How can a small helical protein cover a surface where oily side chains lie right beside charged ones? Burying the former is favorable, while burying the latter without a partner is costly. This is the problem posed by a mostly helical site on a MarR family winged helix-turn-helix transcriptional regulator from Eubacteriales.

The target sequence is: MYNLTHTQFVILAVIEELTEQKICVTQKKISDFSMIDVMTISSTVRLLEKKELICRLPSKTDTRANSLSNTKVGKETLSKAVKTVDKIDAEFFFENKQKNTDFQKDLLRLIRKNKEI

The starting binder, with 94 residues and three helices, is: QLYAALRRISARRFARRVMRFFRKLVEGEEEEEEEEEEELDKEAREFARSLKNALKEEGLDPKAYEGEVYKALIAVFGKYFPELDAAYQQALSQ

Computed backbone of the complex, before any changes:
């Protein structure tokens, strides 16, 4: 079982999300998305590399650049925490009947507004 | 903010999950119940069905609004809720 600080977990999650968006994952991109300062990102990335939870792979969009990537172990570690977060989200957004009704009203309002724009 | 990033990720993950079912529903695909379907997917499918029906009741063609639905899901799921941040903090402290 791997013990991660909250910052380490968030950075793994950001790397995975940016990878899903097919973005070349640099420390600047992680800082921009997370709003965590670049020095903290740099030190945390070094620790995650040492733990073999992330690695550097050639970018698919620029073969001369390297992209940060979650390793298999990094993804497995992240998956356990993501399942916990998904359960919290489901309880908050789907299972509370009053909040669910409020969310759907807000959604309908935004959907009509966005189309007119 | 540390939990702001997590909330942005969670909002996108949840929105993508709902949209998978929403797209199937508006394409007219038959819904199949699977015995091994995760509870989260059952809830997302029901949310998507309810939203599709609500759009129809408002006179809006759900298929024509897929892009707006996705944007709205991200915006609503990504709102700041202090009780949600507190739940994340408690759960990640294990």
């Amino acid at each position: 079982m791997y013990n991660l600080t909250h910052t380490q977990f968030v950075i793994l999650a950001v790397i995975e999300e940016l990878t899903e968006q097919k973005i070349c994952v640099t420390q600047k991109k992680i800082s921009d998305f997370s709003m965590i300062d670049v020095m903290t990102i740099s030190s945390t990335v070094r620790l995650l590399e040492k733990k073999e939870l992330i690695c550097r792979l050639p970018s698919k969009t620029d073969t001369r650049a390297n992209s940060l990537s979650n390793t298999k172990v990094g993804k497995e570690t992240l998956s356990k925490a993501v399942k916990t977060v998904d359960k919290i989200d489901a309880e908050f957004f789907f299972e509370n009947k009053q909040k669910n009704t409020d969310f759907q009203k807000d959604l309908l309002r935004l959907i009509r507004k966005n189309k007119e724009i | 903010q540390l939990y702001a990033a997590l909330r942005r990720i969670s909002a996108r993950r949840f929105a993508r999950r709902v949209m998978r079912f929403f797209r199937k529903l508006v394409e007219g695909e038959e819904e199949e119940e699977e015995e091994e379907e995760e509870e989260l997917d059952k809830e997302a499918r029901e949310f998507a069905r309810s939203l599709k029906n609500a759009l129809k009741e408002e006179g809006l063609d759900p298929k024509a609004y897929e892009g707006e639905v996705y944007k709205a899901l991200i915006a609503v799921f990504g709102k700041y809720f202090p009780e949600l941040d507190a739940a994340y903090q408690q759960a990640l402290s294990q």

Every structure and effect described here comes from computational prediction of the interface, not from measurement. Each variant is built on the current lead and compared with it, and its mutations are kept only if it takes over that role.

We begin with p.Arg8Ile in binder helix 1, where the arginine rests against target Phe33 and hydrogen bonds to its backbone. The mutation is predicted to be neutral, so the starting design stays. Isoleucine only grazes Phe33, but new contacts, including a salt bridge from binder Arg12 to target Glu17, may compensate.

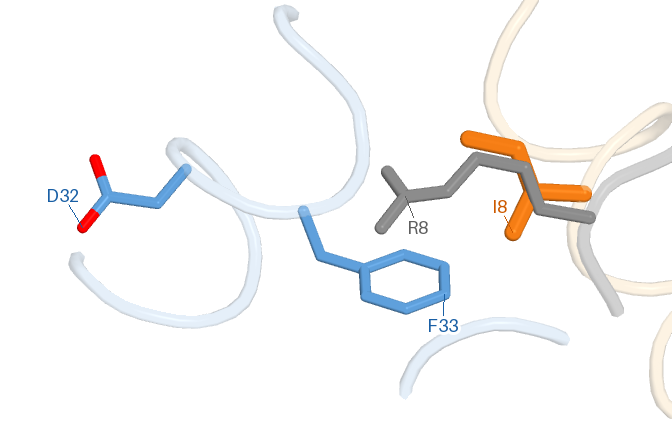
The p.Arg8Ile site, with the old side chain gray, the new one orange, and target Asp32 and Phe33 blue. Only one of the repeated predictions is pictured each time, with dashes for its possible hydrogen bonds; the text goes by what most predictions agree on, which may be fewer bonds.

At the end of helix 3, p.Ser93Asn replaces a serine that scarcely reaches target His6. This is predicted to be beneficial, and the variant becomes the current lead. Asparagine hydrogen bonds to His6, probably because its longer side chain spans the gap.

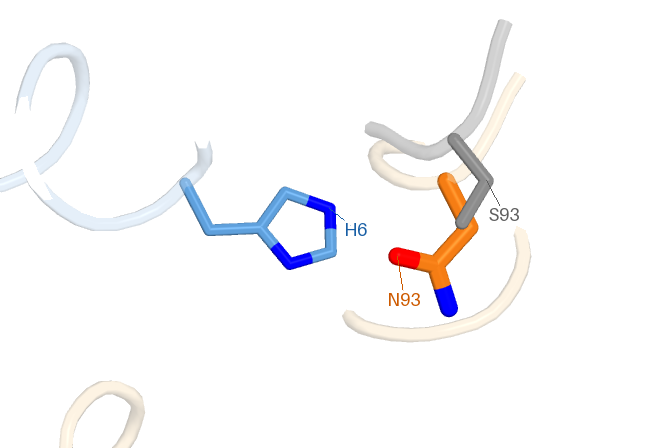
The p.Ser93Asn site with target His6.

Next, p.Val76Arg, p.Leu84Trp and p.Tyr88Leu alter helix 3 together. The valine touches target Phe103, Asp106 and Leu107, the leucine covers Phe92 and Phe93, and the tyrosine meets Val85 and Ile88 while hydrogen bonding to Asp89. The set is predicted to be strongly deleterious. Arginine keeps only Phe103, tryptophan trades Phe93 for a bond to Asp89, and the new leucine hardly makes contact. Lost nonpolar packing is a likely cause, though no single mutation can be blamed.

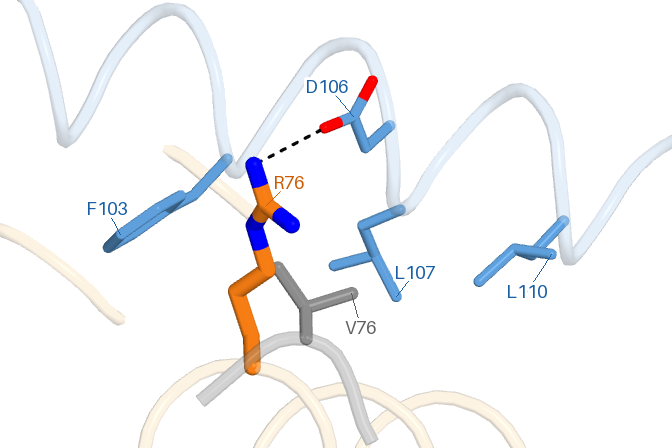
The p.Val76Arg site with target Phe103, Asp106, Leu107 and Leu110.

With p.Arg8Tyr, a ring replaces the arginine that lies against target Phe33 and bonds to its backbone. The predicted effect is deleterious. Tyrosine keeps the packing without the hydrogen bond, but isoleucine also lacks that bond, so its loss is an incomplete explanation.

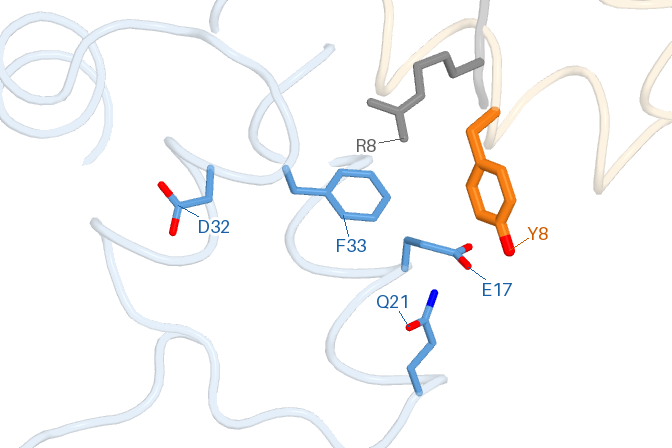
The p.Arg8Tyr site with target Glu17, Gln21, Asp32 and Phe33.

In helix 3, p.Phe77Ala removes a ring that contacts target Asp89, Phe93 and Phe103. It is predicted to be severely deleterious. Alanine still touches both phenylalanines, but a methyl group probably leaves much of the space empty. Binder Arg17 also loses its salt bridge to target Asp86.

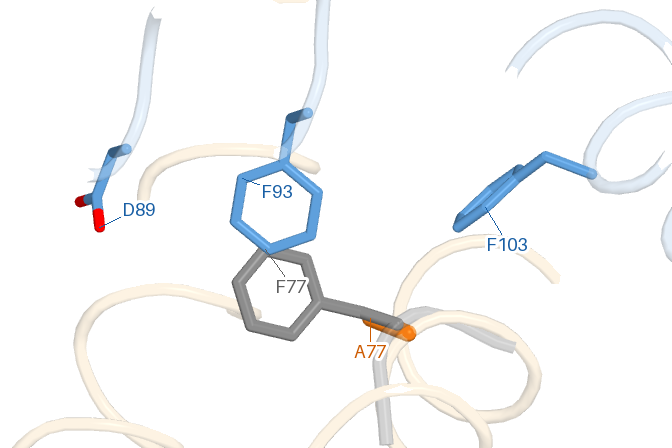
The p.Phe77Ala site with target Asp89, Phe93 and Phe103.

The helix 1 mutation p.Arg12His changes a residue lying against target Glu17. The prediction is deleterious. Histidine retains the contact, but being shorter and mostly uncharged, it may complement the carboxylate less well.

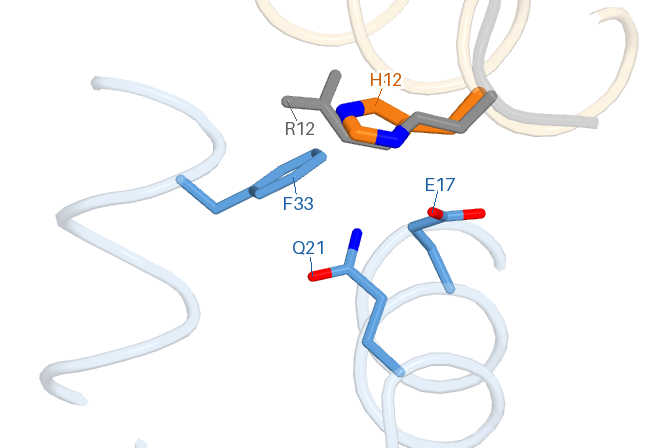
The p.Arg12His site with target Glu17, Gln21 and Phe33.

Now p.Arg8Leu exchanges the arginine that packs and hydrogen bonds at target Phe33. It is predicted to be deleterious. Leucine, like tyrosine, preserves only the packing. The contacts do not explain why these two fare differently from isoleucine, which is tested before binder Asn93 is present.

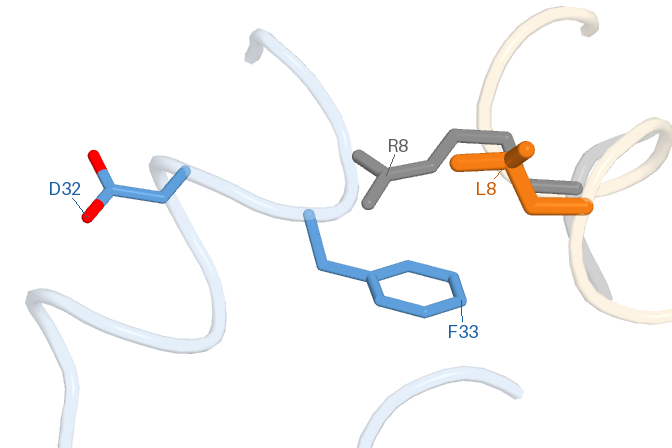
The p.Arg8Leu site with target Asp32 and Phe33.

Consider p.Ile9Phe, p.Tyr80Gln and p.Leu84Lys in combination. The helix 1 isoleucine touches target Ala13, Val14, Glu17 and Phe33; in helix 3, the tyrosine touches Phe93, Lys99 and Phe103, and the leucine Phe92 and Phe93. This variant is predicted to be deleterious. Phenylalanine keeps only Ala13, glutamine has no lasting partner, and lysine retains both rings while adding a salt bridge to target Asp89. That bridge seemingly cannot offset the lost packing.

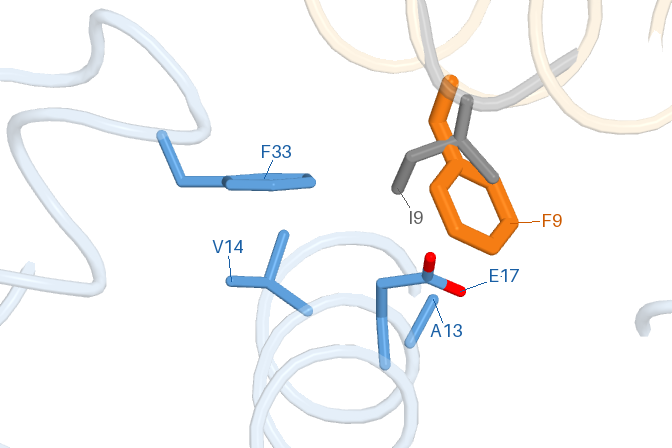
The p.Ile9Phe site with target Ala13, Val14, Glu17 and Phe33.

In helix 2, p.Phe47Ile replaces a ring set among target Phe94, Asn100, Phe103, Gln104 and Leu107. A deleterious effect is predicted. Isoleucine reaches only Phe103, which suggests that this position needs breadth as well as hydrophobicity.

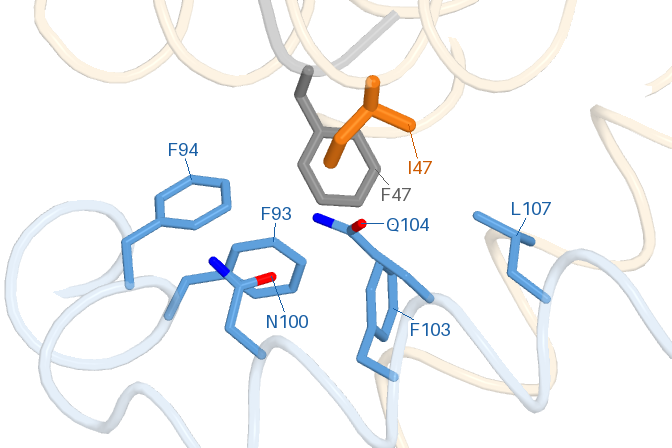
The p.Phe47Ile site with target Phe93, Phe94, Asn100, Phe103, Gln104 and Leu107.

Another variant joins p.Leu2Phe and p.Phe14Leu in helix 1 with p.Leu40Phe in helix 2. The old residues touch, respectively, target Ile36, the cluster of Phe93, Phe94 and Phe103, and Asp86. Together the mutations are predicted to be strongly deleterious. Binder Phe2 shifts to target His6 and Val10, Leu14 loses target Phe103, and Phe40 adds target Ala90. Polar links from binder Ser10 to target Asp89 and from binder Arg17 to target Asp86 disappear, so redistributing bulk may unsettle helix 1.

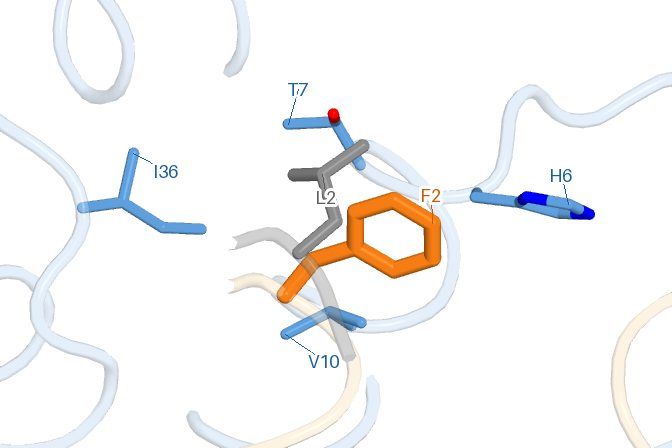
The p.Leu2Phe site with target His6, Thr7, Val10 and Ile36.

On its own, p.Leu84Ala shortens the helix 3 residue covering target Phe92 and Phe93. The predicted result is highly deleterious. Alanine makes no persistent contact, presumably because it is too short to reach either ring.

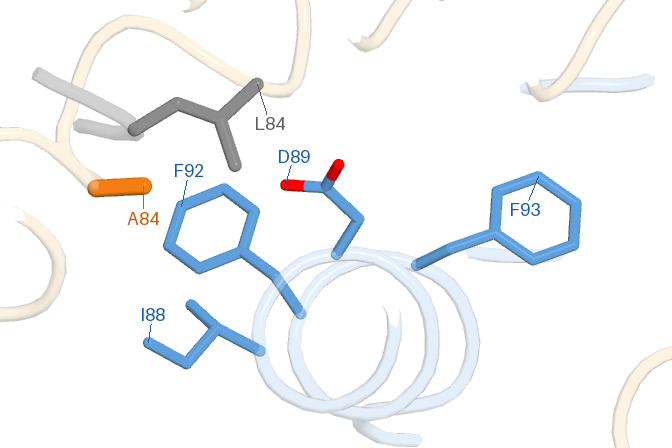
The p.Leu84Ala site with target Ile88, Asp89, Phe92 and Phe93.

Also in helix 3, p.Leu73Ile moves the branch point of a side chain touching target Phe103 and Leu107. It is predicted to be neutral and is not kept. Isoleucine holds Leu107 but releases Phe103, and its similar size and nonpolar character may suffice.

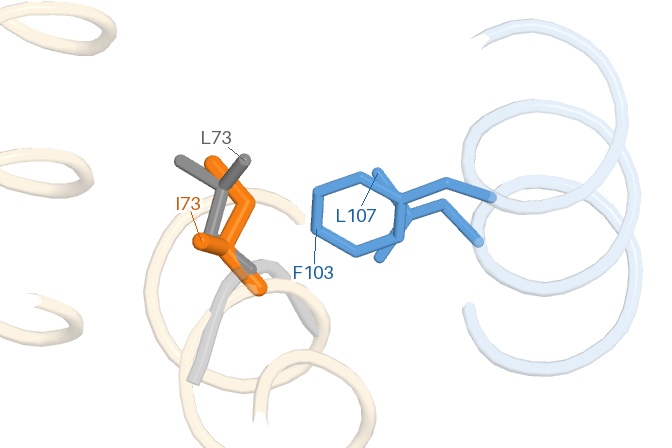
The p.Leu73Ile site with target Phe103 and Leu107.

Helix 2 next receives p.Glu43Phe, p.Ala44Leu and p.Phe47Arg. All three old residues contact target Phe94; the glutamate also meets Glu95, and the ring reaches Asn100, Phe103, Gln104 and Leu107. The combination is predicted to be strongly deleterious. The new phenylalanine keeps Phe94, leucine finds no stable contact, and arginine offers just a hydrogen bond to Asn100. Losing the ring at binder position 47 plausibly contributes, as the isoleucine variant there suggests.

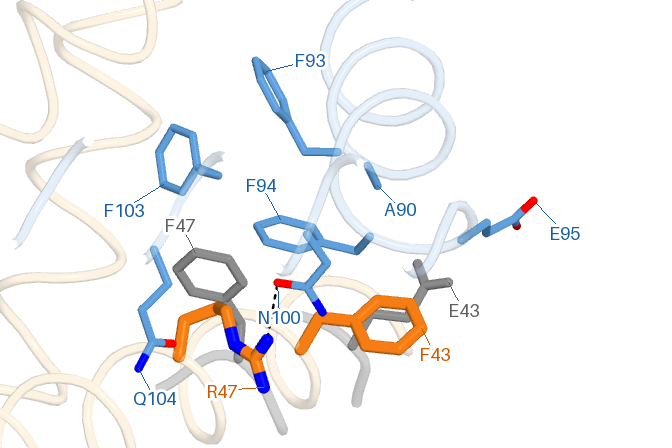
The p.Phe47Arg and p.Glu43Phe sites with target residues including Phe94, Glu95, Asn100 and Phe103.

With p.Leu84His, a polar ring replaces the leucine over target Phe92 and Phe93. This is predicted to be severely deleterious. Histidine keeps Phe92 and hydrogen bonds to target Asp89, but loses Phe93. As the tryptophan and lysine variants also hint, a polar link appears to be a poor substitute for leucine's nonpolar fit.

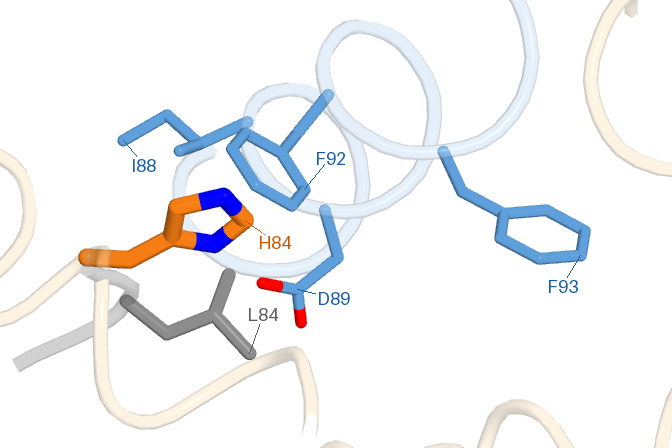
The p.Leu84His site with target Ile88, Asp89, Phe92 and Phe93.

Now take p.Leu40Arg in helix 2 with p.Glu68Pro and p.Phe77Met in helix 3. The leucine touches target Asp86, the glutamate brushes Ile111 and Asn114, and the phenylalanine contacts Asp89, Phe93 and Phe103. The prediction is strongly deleterious. The complex cannot be modelled reliably, so the new contacts are unknown. Proline may disrupt helix 3, but its effect is not isolated.

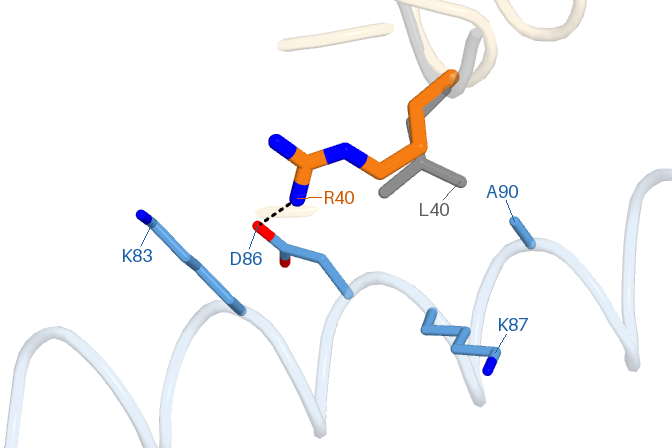
The p.Leu40Arg site with target Lys83, Asp86, Lys87 and Ala90.

The mutation p.Glu43Ala trims a helix 2 glutamate that lies against target Phe94 and the similarly charged Glu95. It is predicted to be deleterious. Alanine loses both contacts, suggesting that the packing is worth more than relief from charge repulsion.

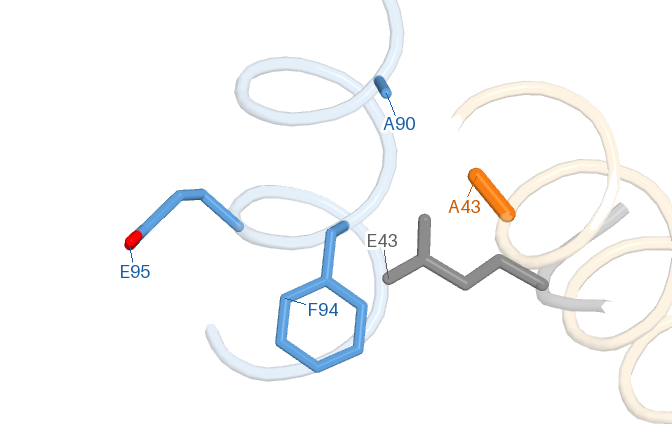
The p.Glu43Ala site with target Ala90, Phe94 and Glu95.

Consider p.Ile9Phe and p.Ser10Phe in helix 1 with p.Leu51Phe in helix 2. The isoleucine contacts target Ala13, Val14, Glu17 and Phe33, the serine hydrogen bonds to Asp89, and the leucine touches Leu107. This variant is predicted to be beneficial and becomes the current lead. Binder Phe9 meets target Val10 and Ala13; binder Phe10 nestles among target His6, Phe9, Val10 and Val85; and binder Phe51 spans target Gln104, Leu107, Leu108 and Ile111. Broader burial probably outweighs the hydrogen bonds lost at binder positions 8 and 10. No mutation earns the credit alone, and p.Ile9Phe also occurs in a variant predicted to be deleterious.

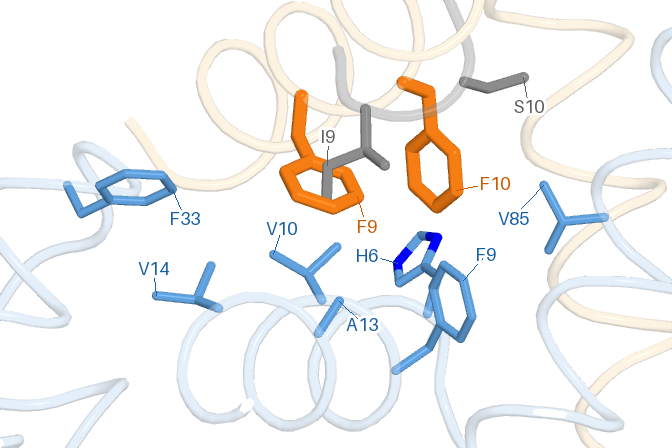
The p.Ile9Phe and p.Ser10Phe sites with target His6, Phe9, Val10, Ala13, Val14, Phe33 and Val85.

The best design overall carries p.Ile9Phe, p.Ser10Phe, p.Leu51Phe and p.Ser93Asn. It is predicted to be far better than the start, with a confidently modelled interface, although the bond from binder Asn93 to target His6 is no longer evident.

Its sequence is: QLYAALRRFFARRFARRVMRFFRKLVEGEEEEEEEEEEELDKEAREFARSFKNALKEEGLDPKAYEGEVYKALIAVFGKYFPELDAAYQQALNQ

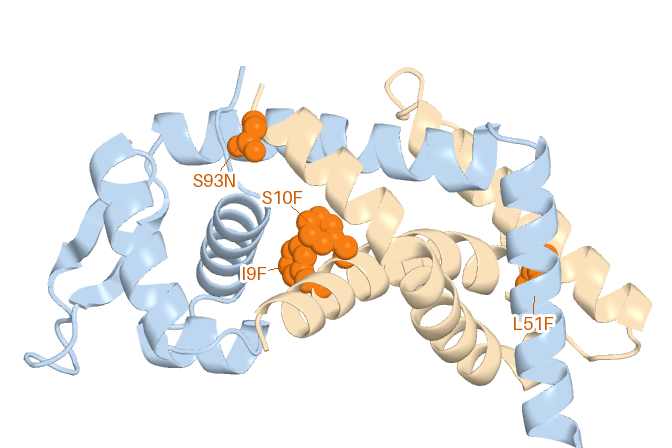
The whole final complex, with the target pale blue, the binder pale orange and the mutated side chains as orange spheres.

For this target, the predictions favor close nonpolar cover of its Phe92, Phe93, Phe94, Phe103 and Leu107. On the binder, that means phenylalanine at positions 47 and 77 and leucine at 84, with Phe14, Val76, Tyr80 and Tyr88 supported only by combined mutations. Position 73 accepts leucine or isoleucine, and phenylalanines at 9, 10 and 51 are favored as a set. Around this core, the predictions favor keeping binder Arg8, Arg12 and Glu43 and placing asparagine at 93, while binder Arg13 and Arg17 pair with target Asp86. They disfavor shrinking the core side chains, trading their packing for polar bonds, or removing a like charge at the cost of its contacts.